# Designing a minibinder for a bacteriophage T5 Orf172 DNA-binding domain-containing protein

How does a small protein grip a surface crowded with arginine and lysine? These side chains are long, flexible and well hydrated, so a binder must repay the cost of ordering them and displacing their water. That is the problem posed by this site on a bacteriophage T5 Orf172 DNA-binding domain-containing protein from Enterobacterales.

Target sequence: MRKKKIDRGGRIYVATDGVKVKVGMSARGKCLGRFTELKKEFGFSVIESFVTERRFDYRLIEKMTHKKLESHWLHNEFFSVPFSDAVNAVIESISDLDSGNFSGSVYQNINRGRYLF

Starting binder, 69 residues: QSTGEKIIEEMKKTQPEEAEYIDPEGGLIYAMEDLIELVEEGYIDLPEGYTEEDLEQVKRELIALIANQ

The predicted pose of the binder on its target:
Amino acid sequence: MRKKKIDRGGRIYVATDGVKVKVGMSARGKCLGRFTELKKEFGFSVIESFVTERRFDYRLIEKMTHKKLESHWLHNEFFSVPFSDAVNAVIESISDLDSGNFSGSVYQNINRGRYLF
Amino acid sequence: QSTGEKIIEEMKKTQPEEAEYIDPEGGLIYAMEDLIELVEEGYIDLPEGYTEEDLEQVKRELIALIANQ
Repeated sequence: MRKKKIDRGGRIYVATDGVKVKVGMSARGKCLGRFTELKKEFGFSVIESFVTERRFDYRLIEKMTHKKLESHWLHNEFFSVPFSDAVNAVIESISDLDSGNFSGSVYQNINRGRYLF
Repeated sequence: QSTGEKIIEEMKKTQPEEAEYIDPEGGLIYAMEDLIELVEEGYIDLPEGYTEEDLEQVKRELIALIANQ
């Protein structure tokens, strides 16, 4: 039996453990499940994040953002930049694409059990 | 059994077409995220007998699951 999927695009996230930054994307929820995967896969405990609204062009925005940050690349889409610089790179990529039609949310202190819903 | 699990189980029985939008891949944390987002954005309805207060409880359960990772 074929399952029907709703294509709602996806979100770009910027996450930091206080040392380094990951810039990635997810089509699931508000990236909370993705952040648990980052801890399991890399030992990367997210302490601060920025998550965009859903967009259909999110894969392109991630690629554009990685290009802007490439000189600071560490490994596996981790970068040695301040969190705010990575957030600004995402915002710039969006602006380059749609002339500044941007929105996003900041999730704070995920490990403290508080979320912006 | 958590509130989130109860809701998903009931939805599979009473709203099977909508329950298919909740992807089982990635486990309960992802499924609870799907549930919360799809209900709040209006793509699916909670099953009969469940309320907005129950959805807030699912959010608390999700936070607790994440904290225990």

All structures and effects on binding here are computed predictions, not measurements. Each candidate is made from, and compared with, the best design so far, called the reference. Changes are always to the binder.

## D to I at position 23, Y to S at position 30

Problem: For binding to the target, is this candidate an upgrade or a downgrade?

Solution: A large predicted downgrade. In the reference, binder D23 holds target R28 through a salt bridge, packing and a backbone hydrogen bond. Binder Y30, in helix 3, lies against target R28, G33 and E37 and hydrogen-bonds to E37 and the R34 backbone. The candidate cannot be placed reliably, and either the lost charge or the lost ring could be responsible.

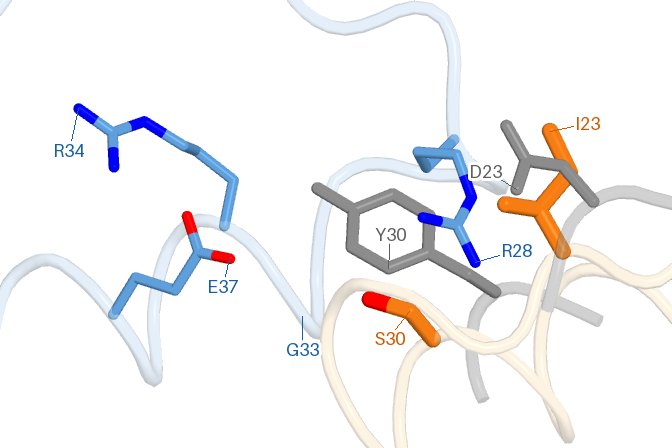
D to I at position 23 and Y to S at position 30, with old side chains gray, new ones orange, and target R28, G33, R34 and E37 blue. Only one of the repeated predictions is pictured each time, with dashes for its possible hydrogen bonds; the discussion ignores those that don't recur across predictions.

## Y to E at position 30, K to R at position 59

Problem: Can this pair be regarded as beneficial for engaging the target?

Solution: No, it is predicted to be highly detrimental. No dependable complex emerges. Glutamate replaces the ring with a charge that might repel target E37, while arginine alters a helix 4 residue that rested on target F117. Their effects cannot be separated.

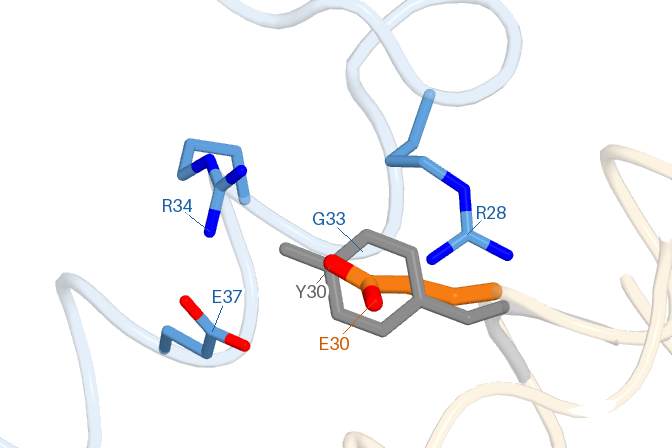
Y to E at position 30, with target R28, G33, R34 and E37.

## Y to I at position 21, Y to N at position 30

Problem: Give a verdict on these changes: tighter, looser or the same binding?

Solution: Looser, as modelled. Binder I21, in helix 2, retains tyrosine's contact with target I6. Binder N30 still touches target R28 and G33 and hydrogen-bonds to E37, but loses the R34 bond and the E37 packing. Nearby, the backbone bonds to target R28 shift from binder D23 and E25 to I22, suggesting a less favorable loop arrangement.

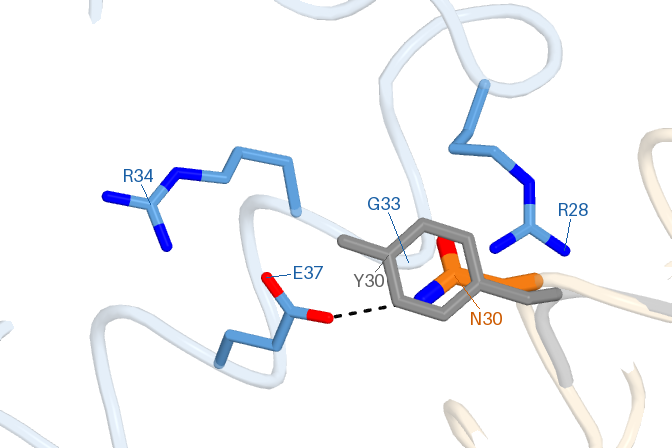
Y to N at position 30, with target R28, G33, R34 and E37.

## E to R at position 33

Problem: Is E to R at position 33 likely to hurt the interaction?

Solution: Yes, it is expected to hurt badly. Binder E33, in helix 3, hydrogen-bonds to the backbone of target K30, C31, L32 and G33, where a helix begins. Such sites expose amide NH groups that suit a carboxylate. Arginine cannot accept those bonds, which may explain why no convincing binding arrangement appears.

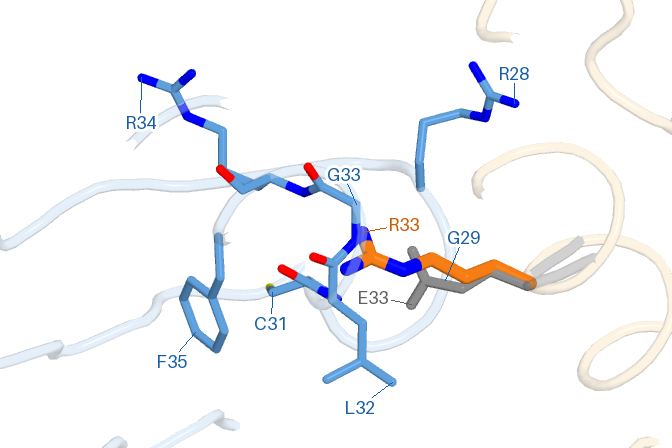
E to R at position 33, overlaid on the reference pose near target G29, C31, L32 and G33.

## E to W at position 25

Problem: Would E to W at position 25 give a better binder than the reference?

Solution: No, a much worse one is predicted. Binder E25 bonds to target R28 through its backbone, which tryptophan could also do, yet the candidate's placement is uncertain. The contacts do not explain this; lost negative charge or a distorted loop might.

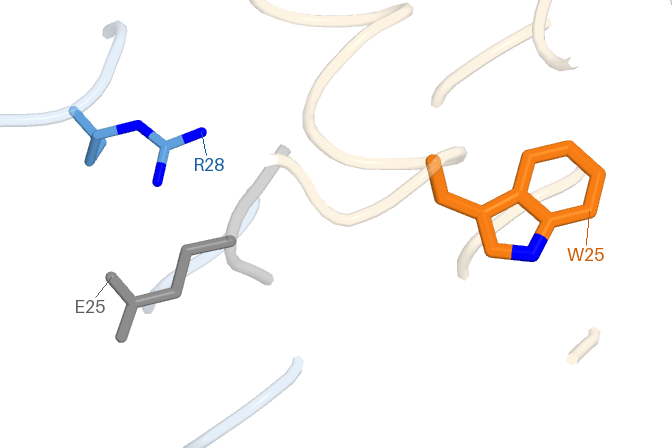
E to W at position 25, overlaid on the reference pose beside target R28.

## L to Y at position 62

Problem: Is L to Y at position 62 an upgrade or a downgrade for binding?

Solution: A steep computed downgrade. Binder L62, in helix 4, makes a nonpolar contact with target F117. With tyrosine, no trustworthy complex forms, perhaps because a rigid ring with a polar tip fits poorly in leucine's space.

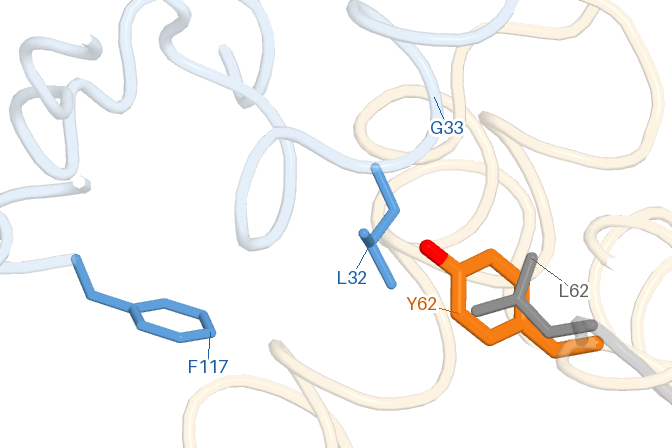
L to Y at position 62, with target L32, G33 and F117.

## E to K at position 20, L to F at position 62

Problem: Do these changes benefit engagement of the target?

Solution: No, they are strongly detrimental in the prediction. Binder E20, in helix 2, only grazes target K3 and K4, and lysine makes no lasting contact. Binder F62 keeps target F117 and adds L32, so extra contact does not guarantee improvement. Charge repulsion or awkward ring packing could be the cause.

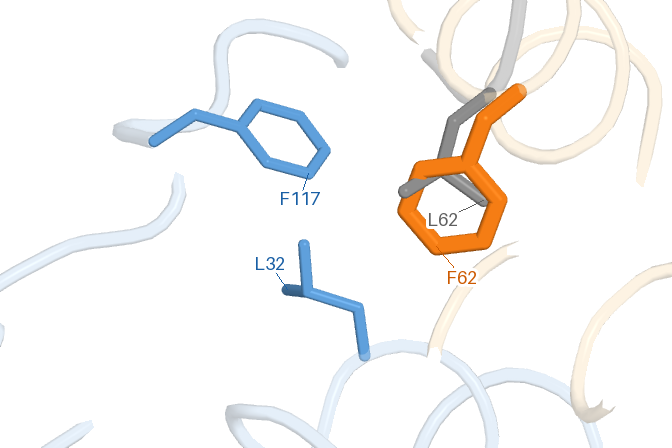
L to F at position 62, with target L32 and F117.

## D to L at position 23, Y to S at position 30

Problem: What is the verdict on this pair: tighter, looser or the same?

Solution: Much looser, by prediction. Binder L23 preserves the backbone bond and packing with target R28 but cannot form the salt bridge. Binder S30 hardly reaches target R28 and G33. Both changes thin the contacts around one arginine, a plausible reason for the loss.

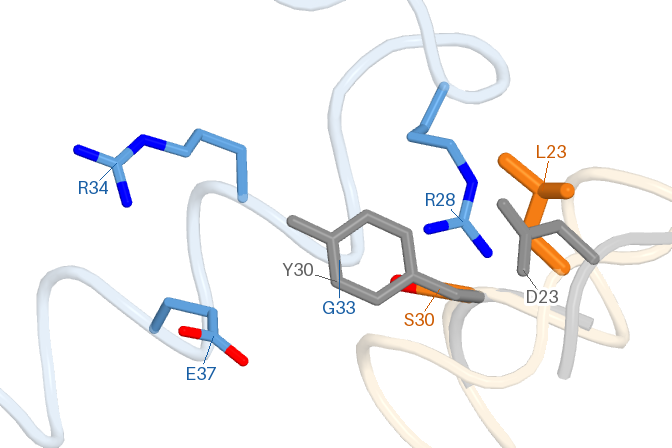
D to L at position 23 and Y to S at position 30, with target R28, G33, R34 and E37.

## Y to F at position 30

Problem: Is Y to F at position 30 likely to harm the interaction?

Solution: No, it is predicted to help, and this candidate becomes the reference. Binder F30 keeps the packing against target R28, G33 and E37 while giving up tyrosine's hydrogen bonds. Binder D23 also gains a salt bridge to target K5. The ring appears to be what matters; the hydroxyl's bonds may not have repaid the cost of removing it from water.

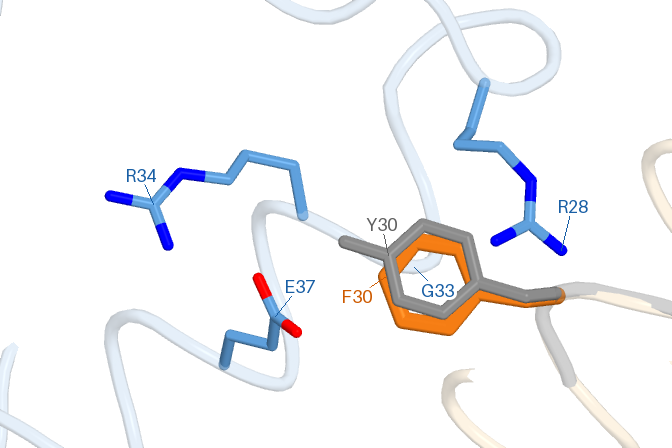
Y to F at position 30, with target R28, G33, R34 and E37.

## E to Q at position 41

Problem: Would ordering E to Q at position 41 yield a better binder?

Solution: No, a far worse one is expected. In this reference, binder E41 in helix 3 only brushes target R8 and R11. Glutamine holds no steady contact, although binder Y21 picks up target K5. Such light contacts hardly explain the drop, but longer-range attraction to the arginines may matter.

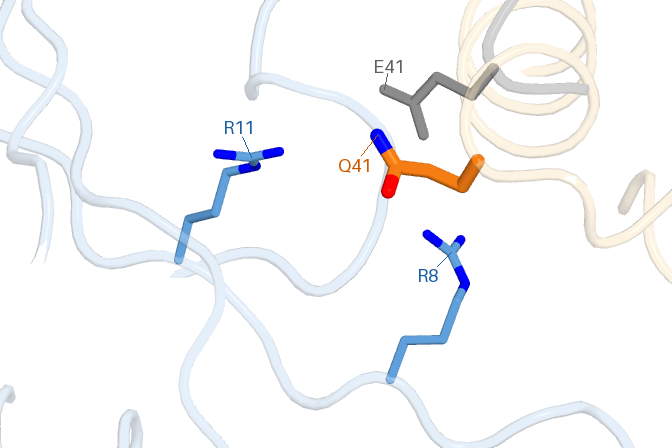
E to Q at position 41, with target R8 and R11.

## L to E at position 38, Y to A at position 43

Problem: For target binding, is this pair an upgrade or a downgrade?

Solution: Neither; it is a predicted sideways move, and the reference stays. Binder L38 in helix 3 and Y43 in the following loop both lean on target R8. Glutamate substitutes a salt bridge to R8, while alanine loses contact. A gain may offset a loss, or both may be minor.

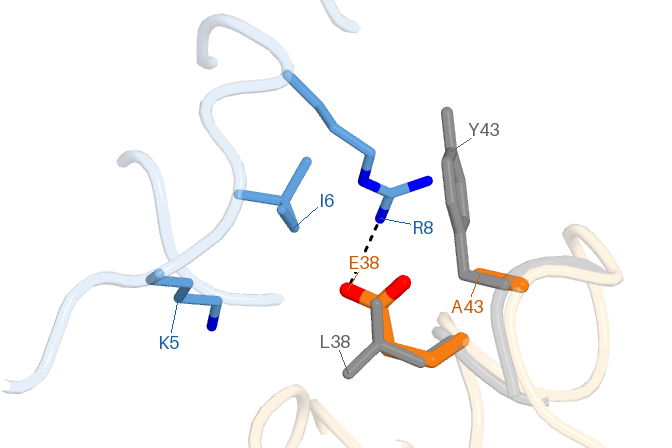
L to E at position 38 and Y to A at position 43, with target K5, I6 and R8.

## D to Y at position 34, Y to Q at position 43

Problem: Can these changes be counted as beneficial for binding?

Solution: No, they are computed to be very detrimental. They remove binder D34's salt bridge from helix 3 to target R28 and the ring resting on target R8, and the candidate finds no well-defined position. The lost bridge is a reasonable suspect, but neither change is tested alone.

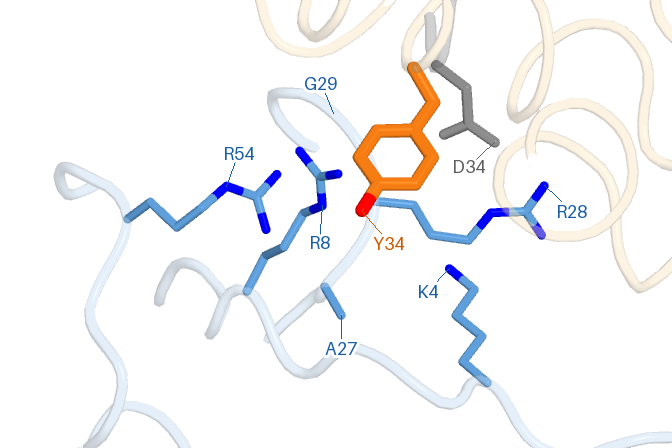
D to Y at position 34, with target R8, R28, G29 and R54.

## E to K at position 33

Problem: Give a verdict on E to K at position 33: tighter, looser or the same?

Solution: Far looser, as predicted binding goes. No reliable pose results. Like arginine, lysine is positive and cannot accept hydrogen bonds from the target backbone at K30 through G33, reinforcing the inference that this spot needs an acceptor.

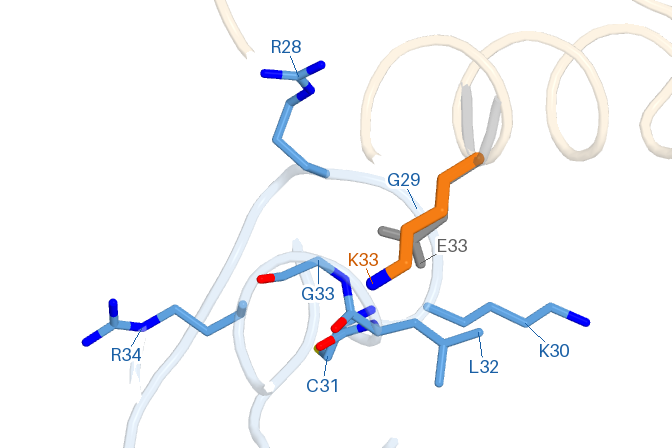
E to K at position 33, overlaid on the reference pose near target K30, C31, L32 and G33.

## L to N at position 62

Problem: Is L to N at position 62 likely to weaken the interaction?

Solution: Yes, severe weakening is predicted. Binder L62 now merely skims target L32, so direct contact does not explain why the candidate lacks a credible pose. Since tyrosine also fares poorly, leucine's shape and nonpolar character may support the binder's own fold.

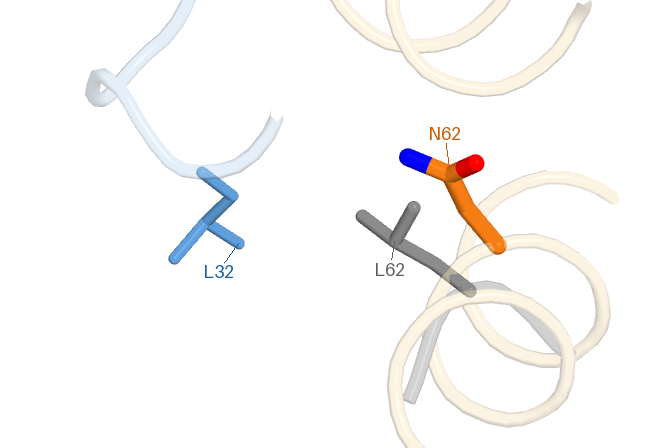
L to N at position 62, with target L32.

## E to D at position 33, Y to D at position 43

Problem: Would this pair give a better binder than the reference?

Solution: Yes, a better one is predicted, and it becomes the reference, retaining F30. Binder D33 keeps glutamate's bonds to the target backbone with a shorter, less flexible side chain. Binder D43 trades packing for a salt bridge with target R8. Elsewhere, binder Y21 reaches target R8, binder D34 bonds to the target G29 backbone, and binder E37 meets target K30. Closer seating and added charge could both contribute, so neither change earns sole credit.

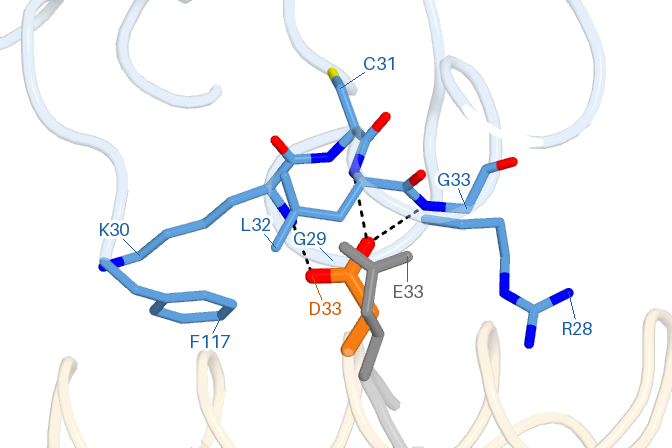
E to D at position 33, with target G29, K30, C31, L32 and G33.

## E to D at position 37, L to Y at position 62

Problem: Is this candidate an upgrade or a downgrade for binding?

Solution: A major predicted downgrade. Binder D37, in helix 3, keeps the salt bridges to target R8, R11 and R54 but loses packing against R54. Binder Y62 contacts target L32 and bonds to the G33 backbone. Meanwhile, hydrogen bonds disappear between binder D33 and target C31, and between binder Q69 and target K40. Either change may shift the fit, though Y62 alone already fared badly in the starting design.

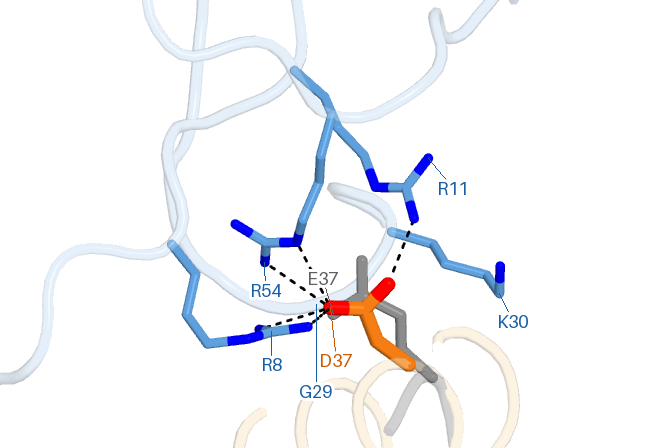
E to D at position 37, with target R8, R11, K30 and R54.

## K to F at position 59

Problem: Can K to F at position 59 be regarded as beneficial?

Solution: No, it is modelled as highly detrimental. Binder K59 has no persistent target contact in this reference, so contacts cannot explain the candidate's uncertain placement. Phenylalanine might disturb how helix 4 sits within the binder.

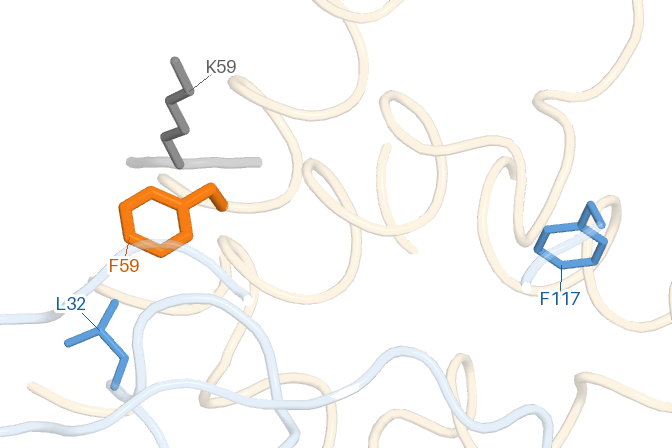
K to F at position 59, with target L32 and F117.

## L to N at position 38

Problem: Does L to N at position 38 leave binding tighter, looser or the same?

Solution: Much looser, in the prediction. Binder L38 rests against target R8, whereas asparagine only grazes target K4 and R8. Binder Y21 loses target I6 and R8, and binder D23 loses its salt bridge to target R28, while helix 4 gains contacts with target L32 and F117. Asparagine apparently offers R8 neither leucine's nonpolar surface nor glutamate's charge.

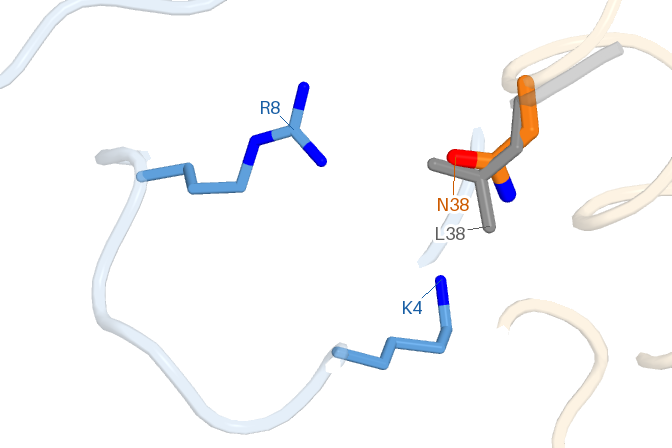
L to N at position 38, with target K4 and R8.

## The final design

The best design carries Y to F at position 30, E to D at position 33 and Y to D at position 43. Its predicted binding is far better than that of the starting design, and its interface is modelled with confidence.

Final sequence: QSTGEKIIEEMKKTQPEEAEYIDPEGGLIFAMDDLIELVEEGDIDLPEGYTEEDLEQVKRELIALIANQ

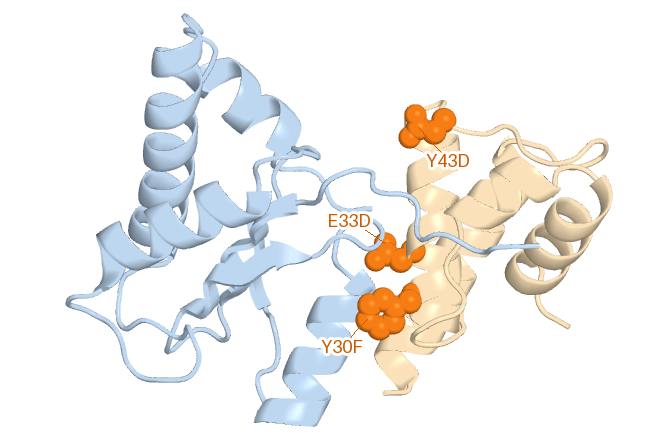
The whole final complex, with the target pale blue, the binder pale orange and side chains that differ from the start as orange spheres.

## What this target wants from a binder

The predictions favor an acidic face centered on binder helix 3. Position 33 calls for a carboxylate to meet the backbone at the start of a target helix. Binder D23 and D34 pair with target R28, aided by the backbone of binder E25, while binder E37, E41 and D43 address the target's R8, R11 and R54 cluster.

They also favor nonpolar support: phenylalanine at position 30 against target R28 and G33, leucine at 38 against target R8, and leucine at 62 despite its limited contact. Binder Y21 adds packing against target I6 and R8.

The predictions argue against a positive residue at 33, glutamine at 41, asparagine at 38 or 62, and aromatic replacements at 25, 59 or 62. Replacing the ring at 30 with a polar side chain, or removing the acid at 23 or 34, also looks unfavorable, although that evidence comes only from paired changes.